The site on this target, a MoaF-like domain-containing protein, posed a mixed chemical problem. Its strands displayed tryptophans and other nonpolar side chains among several glutamates, next to largely polar loops. A binder had to cover the greasy surface without stripping water from charged groups and leaving them unpaired. The binder here was a nanobody (VHH).

Target sequence: MTAALPGFAGRTYLFEVDNGAAFRNSYSADGTRLRWEGLGESAGQYEDVPLHTAAIAPGIWFISWTERSGITVSHVMDLNSLTVKVFWTWEGETGRVGELHTGTLTPA

Starting nanobody: EVQLVESGGGVVQPGGSLRLSCVASRIVPLSLIMAWYRQTPGNQRDWLATILYFGSTEYADSVKGRFTVSRDNAKNTVYLQMNSLRPEDTALYYCRDTVDGYWGQGTLVTVSS

Co-folded model of the target and the binder:
């Protein structure tokens, strides 16, 4: 079924994480790509990535992508409350590591 | 083309502290994943600590609780704060851009009375 565009399509958000990290996240017009750009302590870091997305419930999206570094990121984005659960994974020296964080979105 | 420069090494007594710095070129920002290693003569480089662009850190068991890695984007610098230093921490310390594989030249830390 071809659904309407996801609610994040064509939008830019300030994404602020509970660990102090902050990003400007710009979603493509068709909702298939993200350009994330680090802010503050993450300034100078950015990547444009293709997205894997799935609708979970009205206004709630699962969004995942992989990065050039091998870091993988998954979001549960709730556009009703402008909140995100974010899970980062990466290959650490002693095995694969994962961290779960919560963040907020502010339309930019 | 030198991309990474460590500094802050020196001679310190056991129990002391040092802060190492790693400055990346102003043209090339800090990598998404930066790490610290150390090396004693005749041995391979041992991983110590890693810091990710989103602020998360990982430490080798031998330094956990004593060493802290941090980054400062305004100064294009990664730091290694080393506390409770021991004679076995004596080594040449390197920072590394783990994404692109670059190493610094190293800074020497000597822990002795």

All structures and effects were computed rather than measured, each effect reflecting how favorably a predicted interface was rated. Numbering is sequential along each chain and follows no antibody scheme. The starting design served as the initial running best, and each mutant was made from, and compared with, the running best at that point.

Ser56→Tyr, in CDR2, weakened the modelled interaction. The serine had rested against target Trp90 and hydrogen-bonded to Glu99. The mutant could not be placed reliably, so its contacts were unknown, but a phenol ring may have been too large for a spot that suited a short hydroxyl side chain.

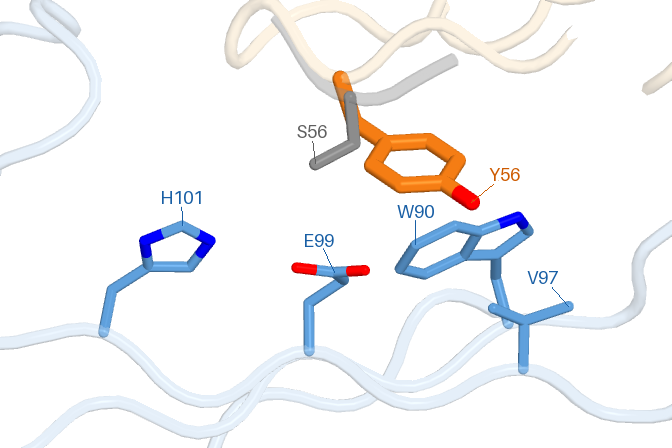
Ser56→Tyr, with the old side chain in gray, the new in orange, and target Trp90, Val97, Glu99 and His101 in blue. Throughout, dashed lines are the polar contacts of just the one model drawn; a bond that most other predictions lack is treated as absent in the text.

With the CDR2 pair Phe54→Trp/Glu58→Leu, the modelled interaction also became weaker. Phe54 had lain against target Ile71, Trp88 and Trp90, its backbone bonded to Asn19, whereas Glu58 only grazed the target. No dependable binding geometry emerged. The larger indole may have crowded the nonpolar patch, although this mutant did not separate the two changes.

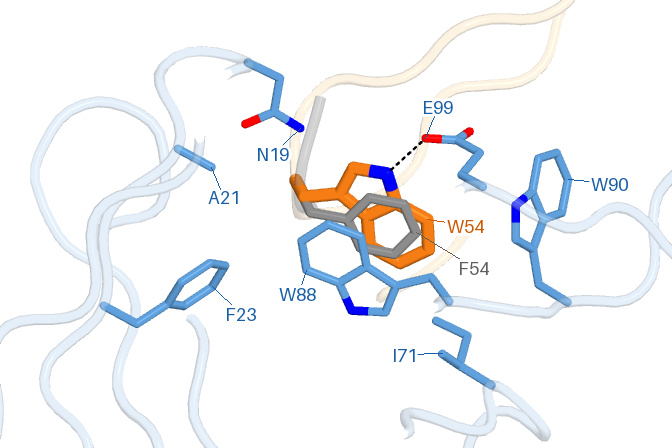
Phe54→Trp near target Asn19, Ile71, Trp88 and Trp90.

Ser31→Ala/Leu52→Phe, spanning CDR1 and CDR2, gave a weaker modelled interaction. Residue 31 only brushed target Gln45 in either form. Leu52 had touched both Ile71 and Trp90 of the target, but the flat phenyl ring kept only Trp90. A new hydrogen bond from binder Tyr53 to target Trp88 apparently did not compensate.

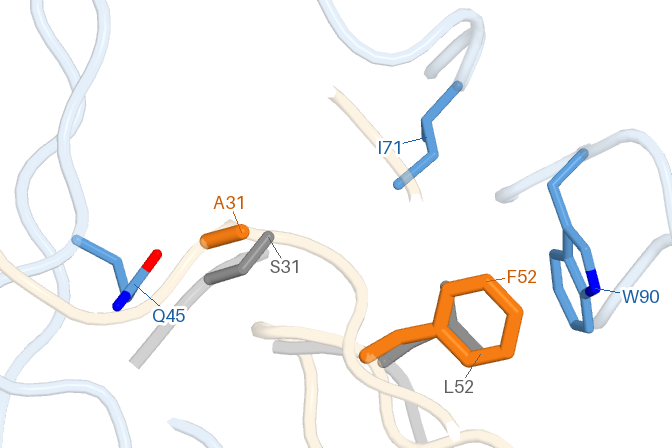
Ser31→Ala/Leu52→Phe with target Gln45, Ile71 and Trp90.

The modelled interaction weakened with Tyr53→Trp in CDR2. The tyrosine had nestled among target Phe23, Trp36, Gln45, Glu67 and Ile71, hydrogen-bonding to Glu67 and, through its backbone, to Ser42. The mutant's placement was uncertain. Tryptophan is bulkier and lacks the hydroxyl, so aromatic character alone seemed insufficient.

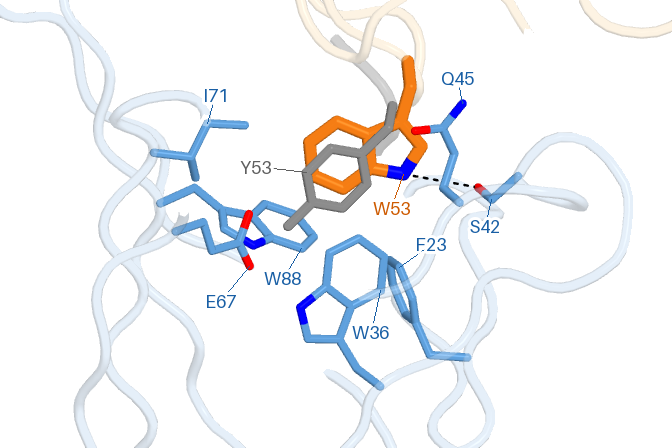
Tyr53→Trp among target Phe23, Trp36, Glu67 and Ile71.

Ser31→Arg/Tyr53→Ile likewise made the modelled interaction weaker, and no trustworthy arrangement of the complex was obtained. A branched aliphatic residue could not reproduce the tyrosine's bond to target Glu67, which was a plausible cause. An effect of the long, charged arginine near target Gln45 could not be excluded.

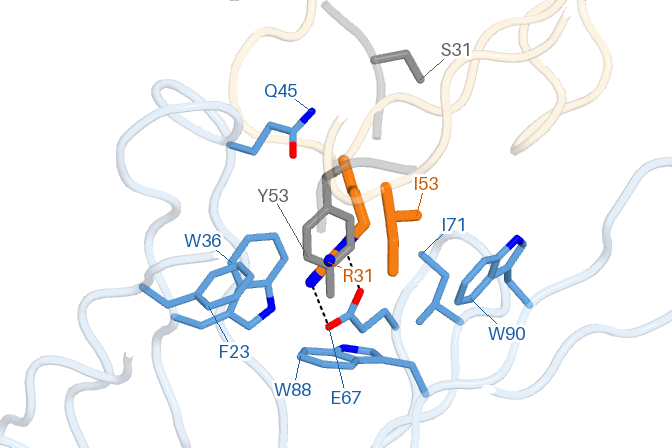
Ser31→Arg/Tyr53→Ile with target Phe23, Trp36, Gln45 and Glu67.

Pro29→Thr/Phe54→Asp left the modelled interaction much weaker. Pro29, in CDR1, had scarcely reached target Gly44, while Phe54 had been well packed. The new contacts could not be established, but putting a carboxylate against target Ile71, Trp88 and Trp90 would be expected to sacrifice packing and carry a desolvation cost.

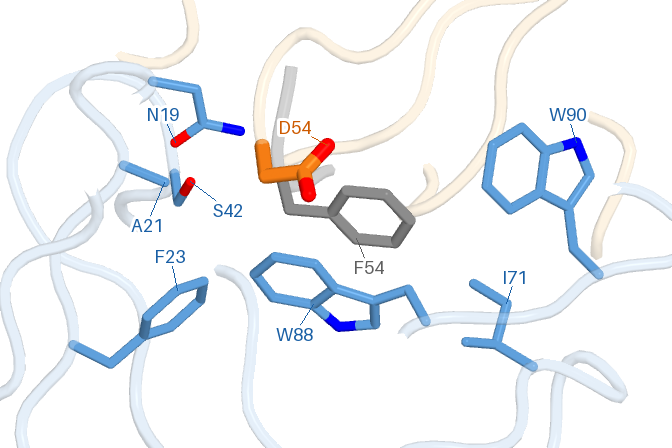
Phe54→Asp, laid onto the earlier design's pose, with target Ile71, Trp88 and Trp90.

Tyr53→Met produced a weaker modelled interaction, again without a reliable placement. Methionine is flexible and nonpolar, but it offered neither a ring for target Phe23 and Trp36 nor a hydrogen-bond donor for Glu67, and either loss could have mattered.

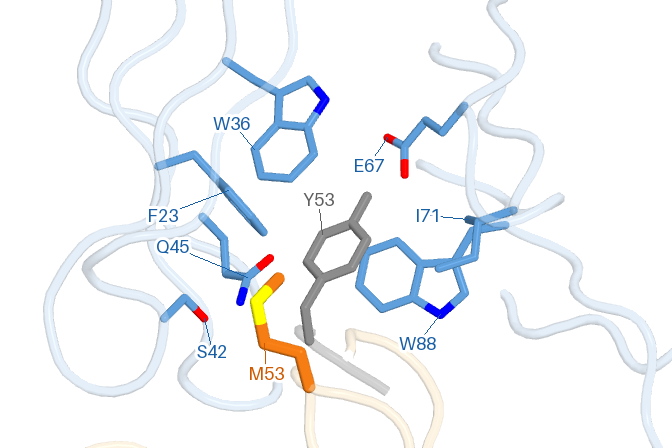
Tyr53→Met beside target Phe23, Trp36, Glu67 and Ile71.

Thr98→Arg, in CDR3, strengthened the modelled interaction. The threonine had made no consistent contact, whereas the arginine hydrogen-bonded to the backbone of target Glu91. Its length probably bridged the gap, and its positive charge suited an acidic stretch that included target Glu93. This mutant became the running best.

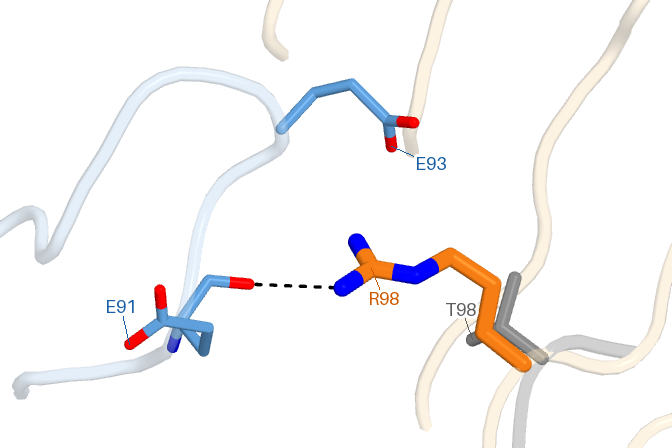
Thr98→Arg with target Glu91 and Glu93.

With Leu32→Tyr/Leu52→Lys, the modelled interaction became far weaker. In the running best, Leu32 of CDR1 had leaned on target Gln45 and Ser69, and Leu52 on Trp90. The mutant had no well-defined position on the target. Extra bulk at 32, a charge beside the nonpolar patch at 52, or both may have been responsible.

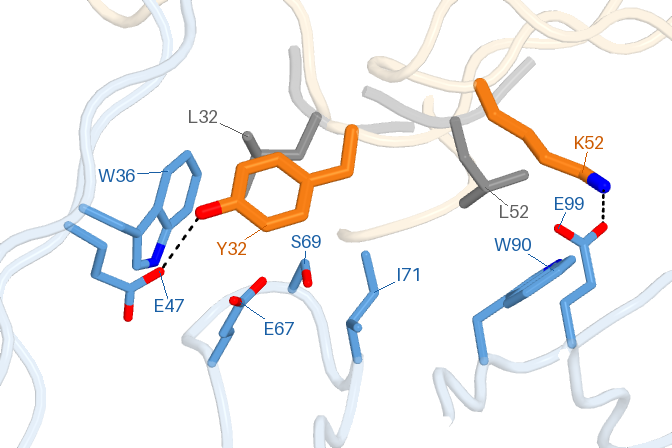
Leu32→Tyr/Leu52→Lys near target Trp36, Ser69, Ile71 and Trp90.

Val28→Thr, in CDR1, left the modelled interaction essentially unchanged. Neither of these similarly shaped residues engaged the target steadily, and the mutation was not kept.

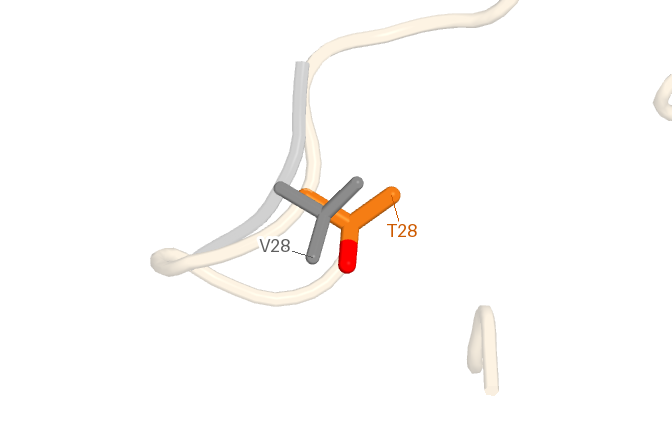
Val28→Thr, with no target residue close enough to be drawn.

The CDR1 pair Pro29→Leu/Leu32→Ala made the modelled interaction much stronger. Pro29 had no stable contact in the running best, but Leu29 settled against target Gly44. Ala32 gave up the leucine's packing against target Gln45 and Ser69 and instead formed a backbone hydrogen bond to Gln45. Removing the proline's constraint and trimming a side chain may have let the loop sit closer, although neither mutation was tested alone. Both joined Arg98 in the new running best.

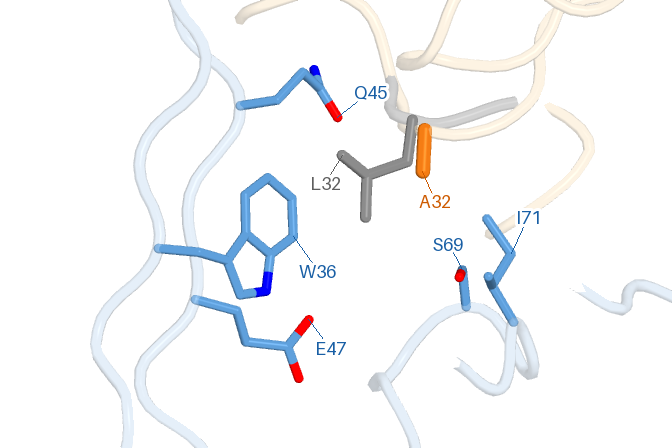
Leu32→Ala with target Trp36, Gln45, Ser69 and Ile71.

On this background, Tyr53→Gly weakened the modelled interaction. The backbone bond to target Ser42 survived, but all the ring's packing and the bond to Glu67 disappeared. The main-chain contact thus appeared unable to stand in for the side chain.

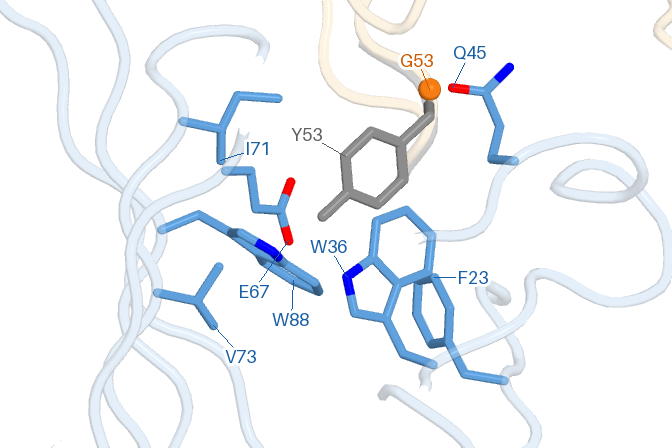
Tyr53→Gly among target Phe23, Trp36, Gln45, Glu67 and Ile71.

A weaker modelled interaction also followed Leu30→Ile/Tyr53→Leu. Residue 30, in CDR1, retained its backbone bond to target Gln45. Leu53 still met target Phe23 and Trp36 and kept the backbone bond to Ser42, but lost Gln45, Glu67 and Ile71. It seemed to replace only part of what the tyrosine supplied.

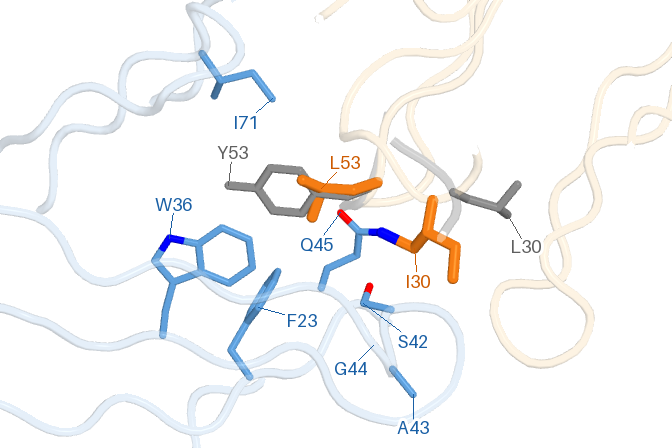
Leu30→Ile/Tyr53→Leu with target Phe23, Trp36, Ser42 and Gln45.

Val28→Thr, repeated beside the altered CDR1 residues, again made no appreciable difference to the modelled interaction. The position still lacked a lasting target contact, and valine was retained.

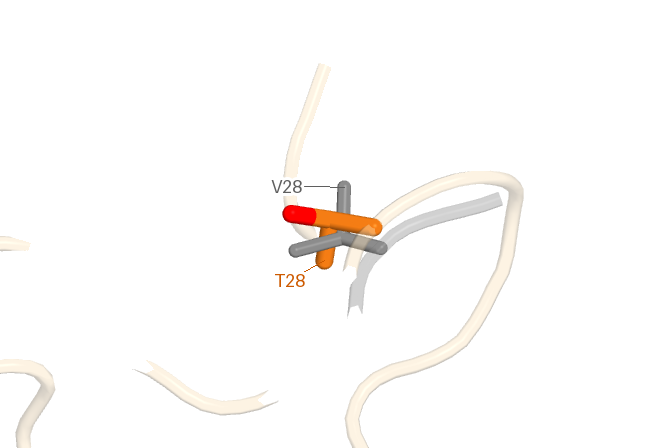
Val28→Thr, with no target residue within drawing range.

Leu52→Trp/Phe54→Tyr greatly weakened the modelled interaction. Trp52 kept target Trp90 and added Ile71, while Tyr54 held Asn19, Ile71 and Trp88 but lost Trp90. The two enlarged side chains may have competed for one patch, though these modest contact changes did not explain the size of the effect.

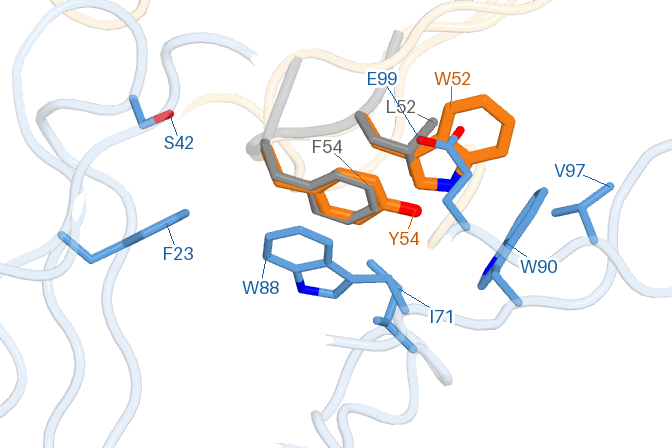
Leu52→Trp/Phe54→Tyr near target Ile71, Trp88 and Trp90.

The modelled interaction was also far weaker with Leu52→Trp/Tyr53→Pro. Trp52 lay against target Trp90 and Gly92, and Pro53 touched only Ile71, having lost both of the tyrosine's hydrogen bonds. The nanobody shifted, perhaps because proline reshaped CDR2. Binder Thr50 gained packing and a hydrogen bond with target Glu93, and binder Phe54 reached target Ala21. In exchange, binder Leu29 and Ile33 left target Gly44 and Ile71, respectively, and framework Tyr37 lost its bond to target Glu93.

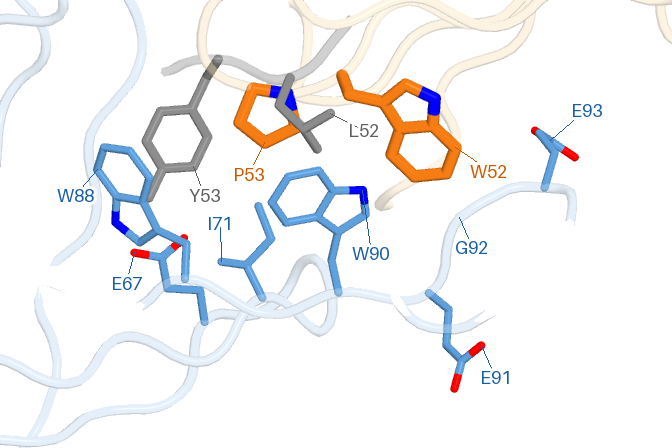
Leu52→Trp/Tyr53→Pro with target Glu67, Ile71, Trp90, Gly92 and Glu93.

Leu52→Phe/Arg98→Asn gave a weaker modelled interaction. Phe52 preserved the contact with target Trp90. Arg98 had by then been making a salt bridge with target Glu93 as well as its bond to the Glu91 backbone, whereas the shorter, neutral asparagine merely skimmed Glu93. Binder Tyr37 also lost its hold on that glutamate. Disruption of this polar network was a likely contributor, but Phe52 may have shared the cost.

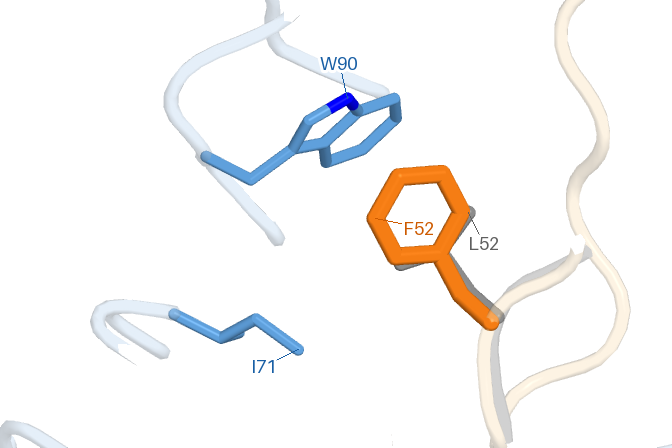
Leu52→Phe beside target Ile71 and Trp90.

With Tyr53→Trp/Phe54→Tyr, the modelled interaction weakened sharply. Trp53 stayed against target Phe23, Trp36 and Gln45 and added packing with Gly38 and Ser42, but lost Glu67 and Ile71. Tyr54 took over the hydrogen bond to target Glu67, gaining Phe23 and Val73 while leaving Trp90, and binder Ser56 gained a bond to target Trp88. These new contacts apparently did not match the fit of the original ring pair.

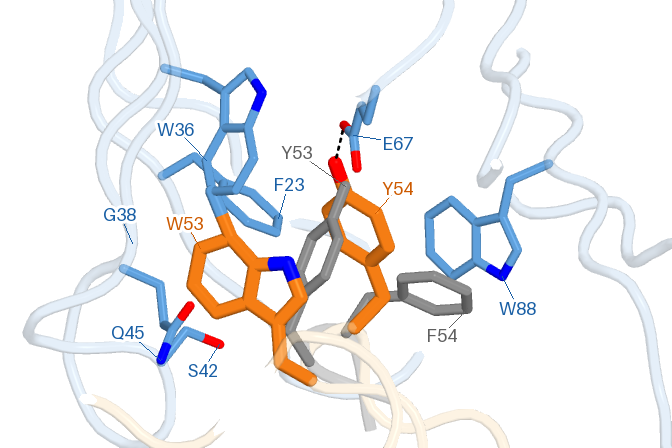
Tyr53→Trp/Phe54→Tyr among target Phe23, Trp36, Gly38, Glu67 and Trp88.

Glu58→Leu alone left the modelled interaction about as strong as before and was not kept. In the running best, Glu58 both touched and hydrogen-bonded to target Trp90, and leucine preserved only the packing. That bond therefore seemed dispensable. The result also pointed to Trp54 as the liability in the earlier Phe54→Trp/Glu58→Leu mutant, although the background differed.

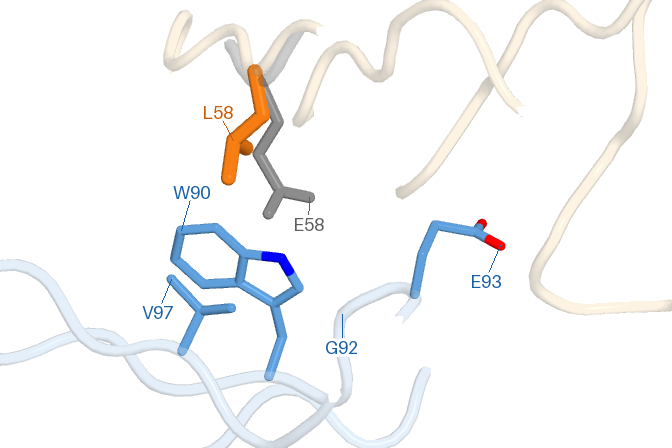
Glu58→Leu with target Trp90, Gly92, Glu93 and Val97.

The best design overall carried Pro29→Leu/Leu32→Ala/Thr98→Arg. Its modelled interaction was much stronger than that of the starting nanobody, and its interface was predicted with confidence.

Final nanobody: EVQLVESGGGVVQPGGSLRLSCVASRIVLLSAIMAWYRQTPGNQRDWLATILYFGSTEYADSVKGRFTVSRDNAKNTVYLQMNSLRPEDTALYYCRDRVDGYWGQGTLVTVSS

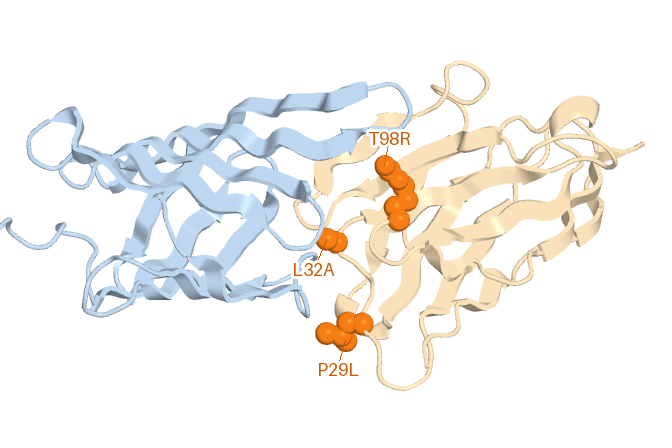
The final complex, with the target in pale blue, the binder in pale orange and the side chains changed from the start as orange spheres.

Taken together, the predictions favored a CDR2 core with Tyr53 against target Phe23 and Trp36 and bonded to Glu67, and Phe54 against target Ile71, Trp88 and Trp90. Leu52 and a small polar Ser56 completed the cover of target Trp90. Around that core, they favored a long cationic residue at binder position 98 for target Glu91 and Glu93, and Leu29 paired with a small Ala32, with CDR1 backbone bonds to target Gln45. The bond from binder Tyr37 to target Glu93 and the salt bridge from binder Asp100 to target Arg68 were present at both start and finish, but were not tested by mutation.

The predictions disfavored a bulky ring at binder position 56 and every mutant that replaced Leu52, Tyr53 or Phe54, although 52 and 54 were changed only in combinations. Larger rings, added charges and proline in this core all accompanied weaker predicted binding, as did smaller residues at 53. The substitutions tried alone at positions 28 and 58 made little difference.